Mutating a nanobody against a Rhodococcus Ig-like domain-containing protein

The nanobody covers a patch of strands and loops toward the C-terminal end of the target, an Ig-like domain-containing protein from an unclassified Rhodococcus. All structures and binding effects here come from computation, not measurement.

Target: MPTTTTTAPTTTPPPVTTTSEAPPPPPVEPPPPVAEPQTTYAAIGGAYYFTSPDGLFQCGIVPLSSRTEAGCQGTTTPVPPRPDDCMINWGNGIRVTNDGPAAFMCSGGVVYTSGGESMDPPLAVGATIAEGGYTCTSAENGISCANDATGHGFRIAPDSNEIY

Starting nanobody: EVQLVESGGGLVQAGGSLGLSCSASGLTVSTNVNGWYRQAPGKQREFVARIFTDGFTVYADTVKGRFTISRDNAKNTVYLQMNSLKPEDTAVYYCSSISSSGESYWGQGTLVTVSS

The two are predicted to dock like this:
């Protein structure tokens, strides 16, 4: 590829950039709750992927051949004792499926990712995503997901979790 | 025998308010995760609101700012206050209660009709 040494053209008249002073500063009201993200996510392979606002949890609502599941992966405490049949990483996330309560995961790596070069878009605090019969909600203290047909679900944060 | 009994449903004009109650017996609401769901005819059940054991609450986007879930542990009752009602809020509303051991209980539902 040719190396270009680019001299910027100087044909522009003297810079007349008016400093638009839109100095909008009185921070007396609380910041808006930042409704910038919509709750709409584009499906990737039929799945919906998102992260917690702090980037600590990677989550998804993922169709499988026989059913859909929802889950989040990230470091959380406490973690229940490792079951005998888990030979790989234990307790690095929680998922809920069509049947029964949510459960901690036995996983060899991150499964709730679109696999893109960037982390999946964060679900803004207070927002929800409802797809495939599951509803996931973002809060300041973590993510919760539930199966809307059964009511079972989980809440996951770095220092707490709740399975129901 | 566990029972969850919803009450407070009925017919209300758009823009109005309605309060739902879910009285529990045979379980303790303060130690369970409690929720409200709704189902309109021909549609799947959808999440409305949830209150966790520590009192934290979450809402569906469609009701946020208009609905409030609460509980009274002394009365063993969960509530849903619905304000600024719209015709699209018309549905059968169900309460749910789920124990830490994963036992799942549902009420029979109460009909809310919002007329335009």
């Amino acid at each position: 590829m040719p190396t270009t040494t680019t001299t910027a053209p100087t044909t522009t008249p003297p810079p007349v950039t008016t400093t638009s002073e839109a100095p909008p500063p009185p921070p007396v009201e609380p910041p808006p709750p930042v409704a910038e993200p919509q709750t709409t996510y584009a499906a990737i392979g039929g799945a919906y992927y998102f992260t917690s606002p702090d980037g600590l949890f990677q989550c998804g609502i993922v169709p499988l051949s026989s059913r859909t599941e929802a889950g989040c992966q990230g470091t959380t405490t406490p973690v229940p004792p490792r079951p005998d049949d888990c030979m790989i990483n234990w307790g690095n996330g929680i998922r809920v499926t069509n049947d029964g309560p949510a459960a901690f995961m036995c996983s060899g790596g991150v499964v709730y990712t679109s696999g893109g070069e960037s982390m999946d878009p964060p679900l803004a605090v207070g927002a929800t995503i409802a797809e495939g019969g599951y509803t996931c909600t973002s809060a300041e203290n973590g993510i919760s997901c539930a199966n809307d047909a059964t009511g079972h679900g989980f809440r996951i944060a770095p220092d707490s979790n709740e399975i129901y | 025998e566990v029972q969850l009994v919803e009450s407070g449903g009925g017919l209300v004009q758009a823009g109005g308010s309605l309060g739902l109650s879910c009285s529990a017996s045979g379980l303790t609401v303060s130690t369970n995760v409690n929720g409200w769901y709704r189902q309109a005819p021909g549609k799947q059940r959808e999440f409305v609101a949830r209150i966790f054991t520590d009192g934290f609450t979450v809402y569906a986007d469609t009701v946020k700012g208009r609905f409030t879930i609460s509980r009274d542990n002394a009365k063993n009752t969960v509530y849903l206050q619905m304000n600024s009602l719209k015709p699209e809020d018309t549905a059968v509303y169900y309460c749910s209660s789920i124990s830490s051991s994963g036992e799942s209980y549902w009420g029979q539902g109460t009909l809310v009709t919002v007329s335009s």

Numbering is sequential along each chain, not by an antibody scheme. Initially, the binder's CDR2 faces target Thr137, Ala139, Arg155, Glu162 and Tyr164, while CDR3 meets target Thr150 to His152. Each step mutates the running best, beginning with this design, and is compared with it.

1. When Phe56Leu and Ser104Ala are applied, predicted contact with the target strengthens, giving a new running best. In CDR2, position 56 trades target Ala139 and Arg155 for Asn141. In CDR3, Ala104 cannot keep serine's hydrogen bond to the target Thr150 backbone. The binder shifts, bringing its Val33 against target Glu162 and its Phe52 against target Ser144. Neither mutation can be credited alone.

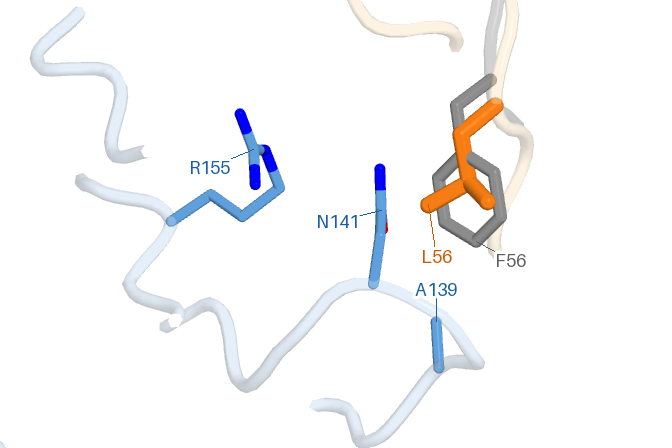
Phe56Leu beside target Ala139, Asn141 and Arg155, with the old side chain gray, the new one orange and target residues blue. Dashes in these pictures mark polar contacts in a single prediction; a bond that most other predictions lack is treated as absent in the text.

2. Under the Thr53Lys variant, interaction with the target is predicted to be favoured, and lysine carries forward. This CDR2 position exchanges a hydrogen bond to target Glu162 for a salt bridge. The charge pairing probably outweighs binder Val33 losing touch with that glutamate as the pose moves.

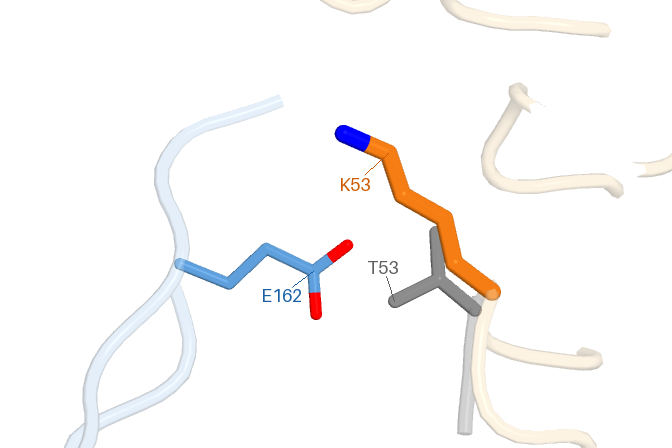
Thr53Lys beside target Glu162.

3. The way I see it, Lys53Gly is a large predicted loss for binding, so lysine stays. No reliable binding arrangement emerges. Glycine has no side chain to pair with target Glu162, and may also loosen CDR2.

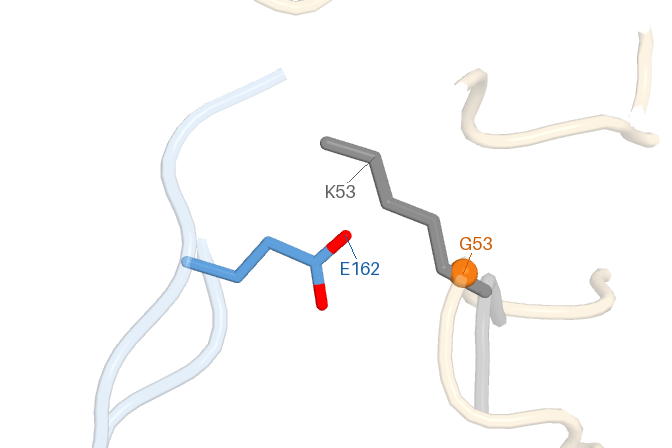
Lys53Gly beside target Glu162.

4. When Val58Phe and Gly102Glu are applied, modelled binding weakens, and both are dropped. Framework-adjacent Phe58 in CDR2 keeps target Thr137 and adds Ala139 and Ser144, while Glu102 in CDR3 rests against target Pro101. Binder Asp54 forms a salt bridge with target Arg155, and Leu56 moves from target Asn141 to Arg155. These mostly added contacts do not explain the decline.

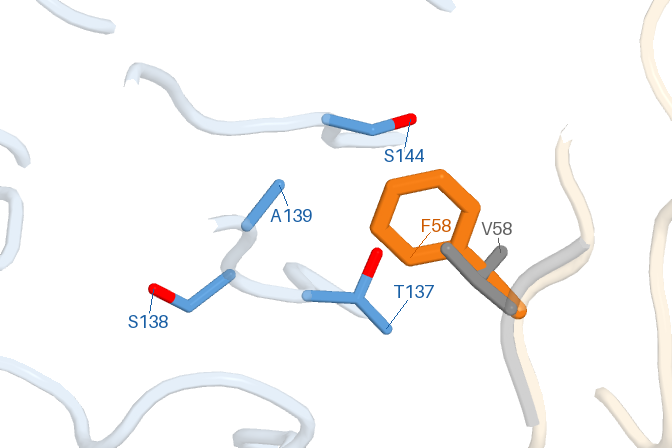
Val58Phe beside target Thr137, Ser138, Ala139 and Ser144.

5. Under the Phe52Val variant, predicted interaction is strongly disfavoured, and phenylalanine stays. Its ring in CDR2 lies against target Arg155 and Tyr164, whereas the valine variant cannot be placed with confidence. Valine plausibly lacks the reach and flat face that suit those side chains.

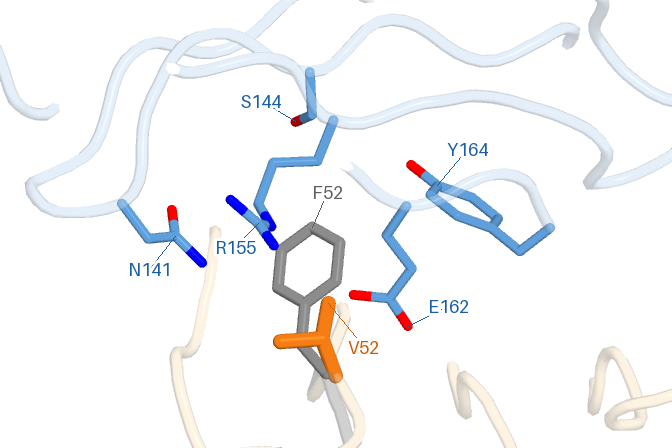
Phe52Val, laid onto the earlier design's pose, with target Asn141, Ser144, Arg155, Glu162 and Tyr164.

6. I read Leu56Phe as a predicted gain for binding, and it joins the running best. Leucine touches target Asn141, while the restored ring spans Ala139, Glu140 and Asn141, probably covering this loop better. In the framework, Asp61 gains contact with target Ala127, and Lys64 with target Gly126. This suggests that step 1 advanced despite its leucine.

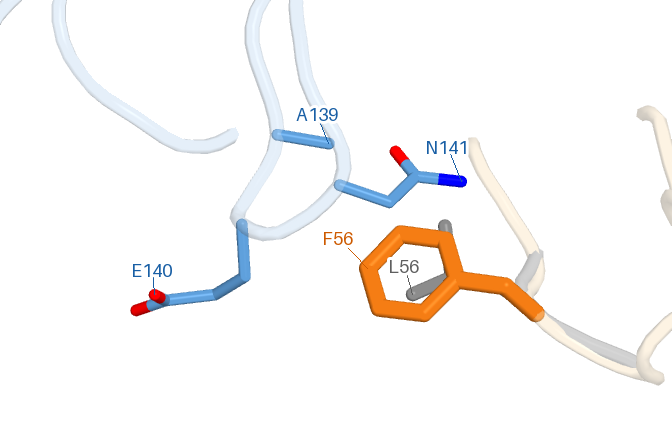
Leu56Phe beside target Ala139, Glu140 and Asn141.

7. With Ile98His and Gly102Arg applied in CDR3, computed binding weakens sharply, and neither is kept. Ile98 sits against target Gly151 and Tyr164. Histidine retains both, adds His152 and hydrogen-bonds to the Thr150 and Gly151 backbone, while Arg102 reaches target Pro101 and Ile163. However, binder Trp106 loses its hydrogen bond to the target Thr150 backbone, and Phe56 leaves target Glu140. The new polar contacts may simply displace a useful one.

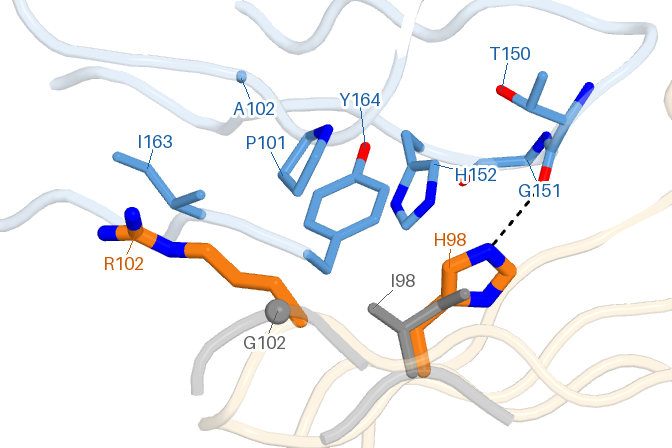
Ile98His and Gly102Arg beside target Pro101, Ala102, Thr150, Gly151, His152, Ile163 and Tyr164.

8. Under the Val58Pro and Ile98Leu variant, modelled interaction is heavily disfavoured, so the running best stands. Pro58 still meets target Thr137, and Leu98 adds target His152 to isoleucine's partners. Yet binder Phe52 loses target Arg155, and Phe56 loses target Glu140 and Asn141. Proline may distort CDR2, though leucine could share the blame.

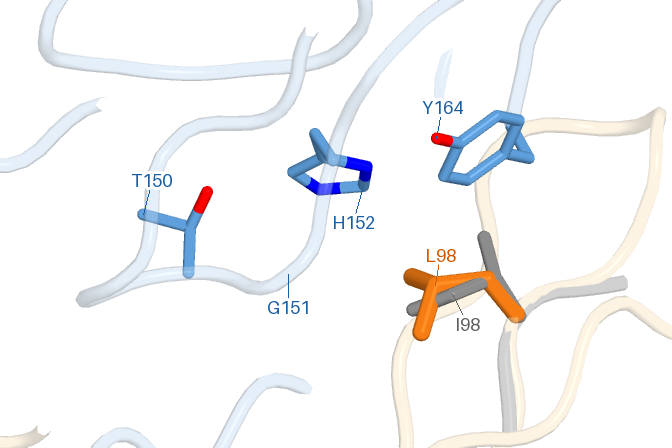
Ile98Leu, with the old binder laid onto the new pose, beside target Thr150, Gly151, His152 and Tyr164.

9. To my eye, Gly102Ala is a non-event for predicted binding, and glycine stays. Glycine only grazes target Pro101 and His152. Alanine's methyl settles against Pro101, while binder Lys64 stops resting against target Gly126. A small addition here seems to matter little.

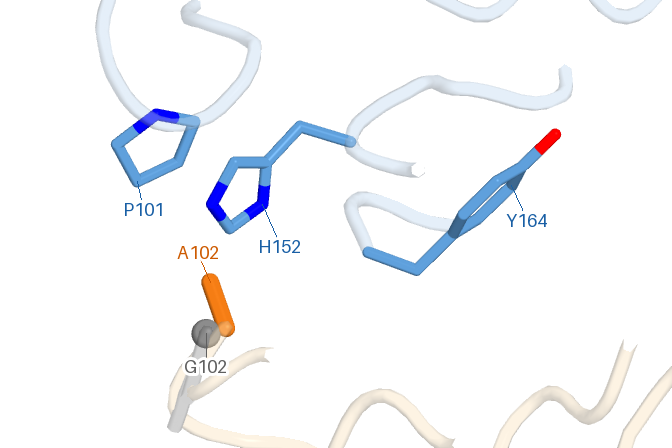
Gly102Ala, with the old binder laid onto the new pose, beside target Pro101, His152 and Tyr164.

10. When Phe52Leu is applied, predicted binding weakens greatly, and the mutation is discarded. Leucine still touches target Arg155 and Tyr164, but the binder moves. Its Lys53 gains a backbone hydrogen bond to target Glu162, and its Asp54 pairs with target Arg155 while nearing the like-charged Glu162. Binder Phe56 loses target Glu140, and Asp61 loses target Ala127 and its hydrogen bond to the Thr128 backbone. Hydrophobicity alone apparently cannot replace the ring.

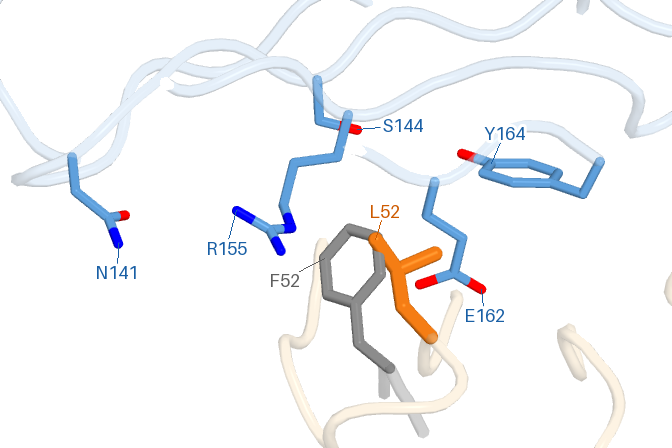
Phe52Leu beside target Asn141, Ser144, Arg155, Glu162 and Tyr164.

11. Under the Ala104Tyr variant, interaction is expected to be strongly disfavoured, so alanine remains. Alanine just brushes target Thr150 and His152, and with tyrosine no dependable pose is found. There may be too little room for a ring.

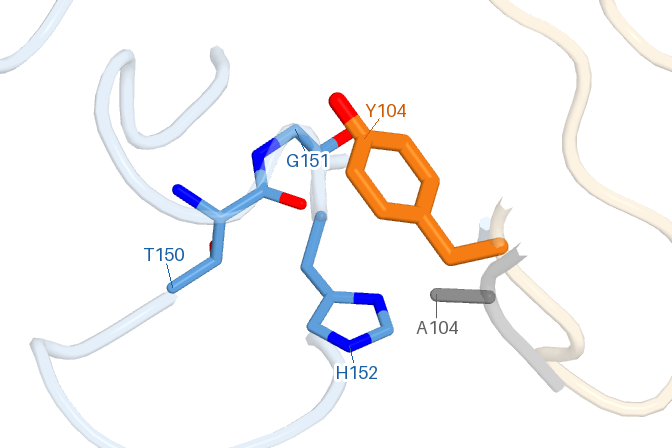
Ala104Tyr beside target Thr150, Gly151 and His152.

12. As I see it, Lys53Arg with Gly102Arg is a predicted gain for binding, and both enter the running best. Arg53 preserves the salt bridge to target Glu162, and Arg102 extends to target Pro101 and Ile163, although binder Lys64 no longer rests against target Gly126. Either arginine could be responsible. Arg102 is tolerable here, which casts suspicion on His98 in step 7.

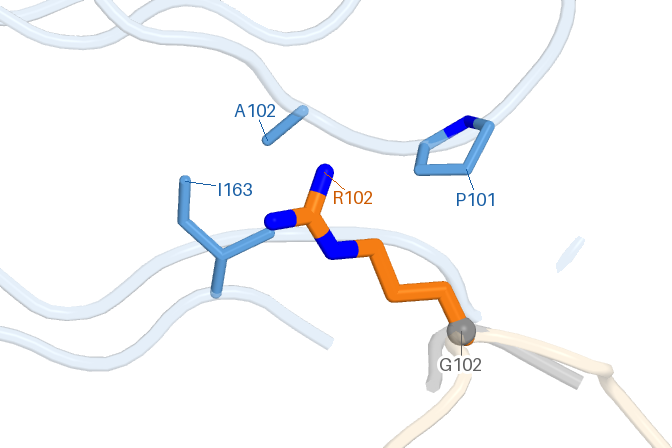
Gly102Arg beside target Pro101, Ala102 and Ile163.

13. When Val33Thr and Ile98Met are applied, modelled binding falls steeply, and both are rejected. Val33 in CDR1 and Ile98 both contact target Tyr164, and the variant has no trustworthy placement. A new hydroxyl or a more flexible chain could spoil that nonpolar contact, but their effects cannot be separated.

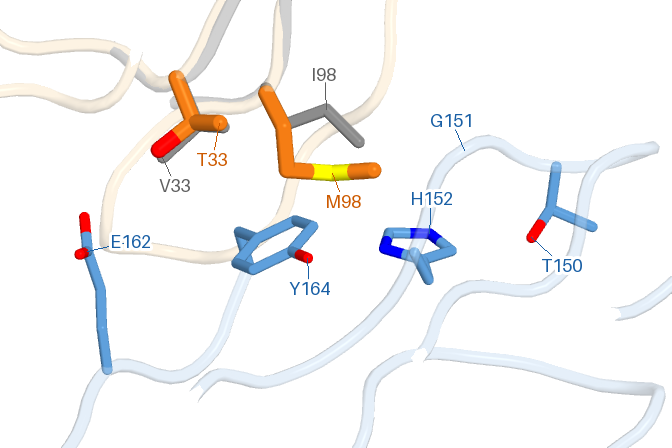
Ile98Met and Val33Thr, laid onto the earlier design's pose, with target Thr150, Gly151, His152, Glu162 and Tyr164.

14. Under the Ile98Arg variant, predicted interaction is severely disfavoured, and isoleucine stays. Again the complex cannot be modelled with confidence. A long, charged side chain probably fits poorly where compact isoleucine meets target Gly151 and Tyr164.

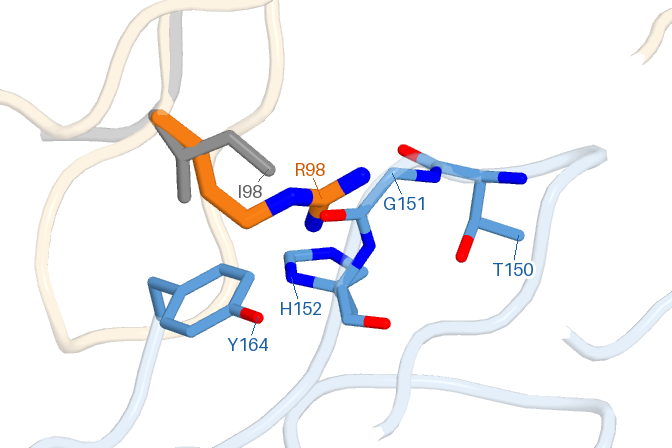
Ile98Arg, laid onto the earlier design's pose, with target Thr150, Gly151, His152 and Tyr164.

15. I take Arg53Tyr to be a large predicted loss for binding, so arginine is retained. Tyrosine still lies against target Glu162 but forms no salt bridge. Together with steps 2 and 3, this points to positive charge mattering more than bulk.

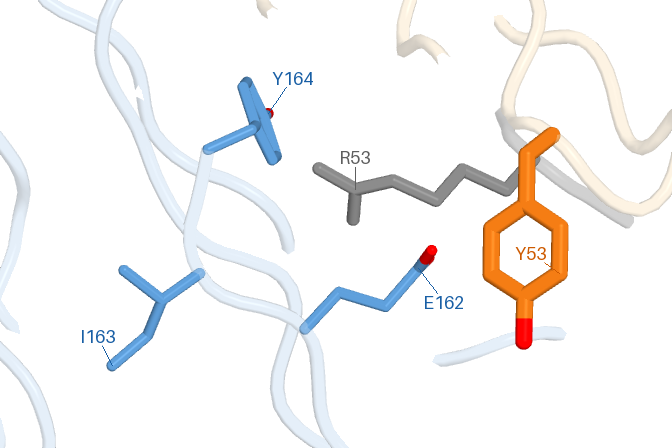
Arg53Tyr beside target Glu162, Ile163 and Tyr164.

16. When Phe52Gln is applied, computed binding weakens, and phenylalanine is kept. Glutamine gives up target Arg155 and Tyr164 for hydrogen bonds to Asn141 and Ser144. These may explain a milder drop than with valine or leucine, but they do not appear to make up for the ring.

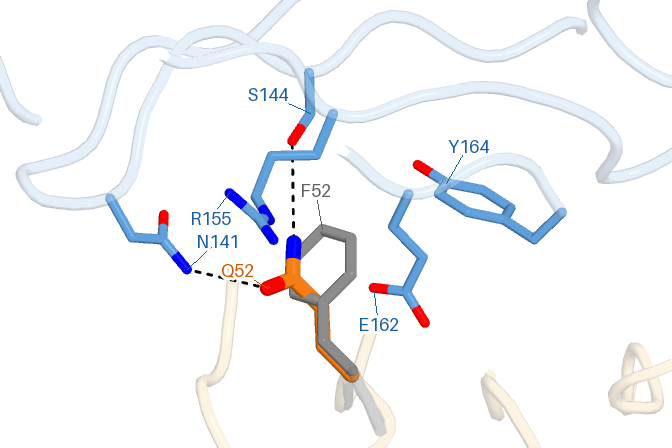
Phe52Gln beside target Asn141, Ser144, Arg155, Glu162 and Tyr164.

The best design overall comes from step 12 and carries Thr53Arg, Gly102Arg and Ser104Ala. It is predicted to bind far better than the start, with a confidently modelled interface.

Final nanobody: EVQLVESGGGLVQAGGSLGLSCSASGLTVSTNVNGWYRQAPGKQREFVARIFRDGFTVYADTVKGRFTISRDNAKNTVYLQMNSLKPEDTAVYYCSSISSSREAYWGQGTLVTVSS

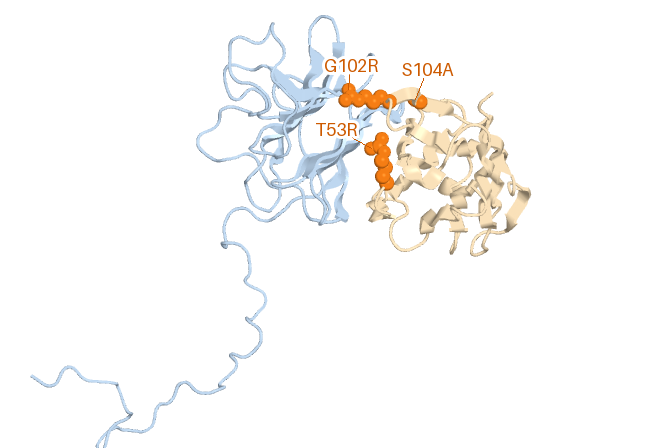
The whole final complex, with the target pale blue, the binder pale orange and side chains that differ from the start as orange spheres.

For this target, the predictions favor aromatic rings at binder position 52, against target Arg155 and Tyr164, and at 56, over the target's Ala139 to Asn141 loop. They favor lysine or arginine at 53 to pair with target Glu162. Compact, nonpolar Val33 and Ile98 are best left around target Tyr164, and Val58 against target Thr137, although only Ile98 is tested alone. Position 104 does well small, while 102 accommodates arginine beside target Pro101 and Ile163.

The unmutated framework supplies the rest: Arg45, Asp61, Lys64 and Trp106 hydrogen-bond to the target backbone at Ala149, Thr128, Gly126 and Thr150, respectively, and Tyr37 and Phe47 meet target Asp148 and Thr135. The predictions argue against removing the ring at 52 or the charge at 53, placing arginine at 98 or tyrosine at 104, and treating extra contacts as proof of a better design.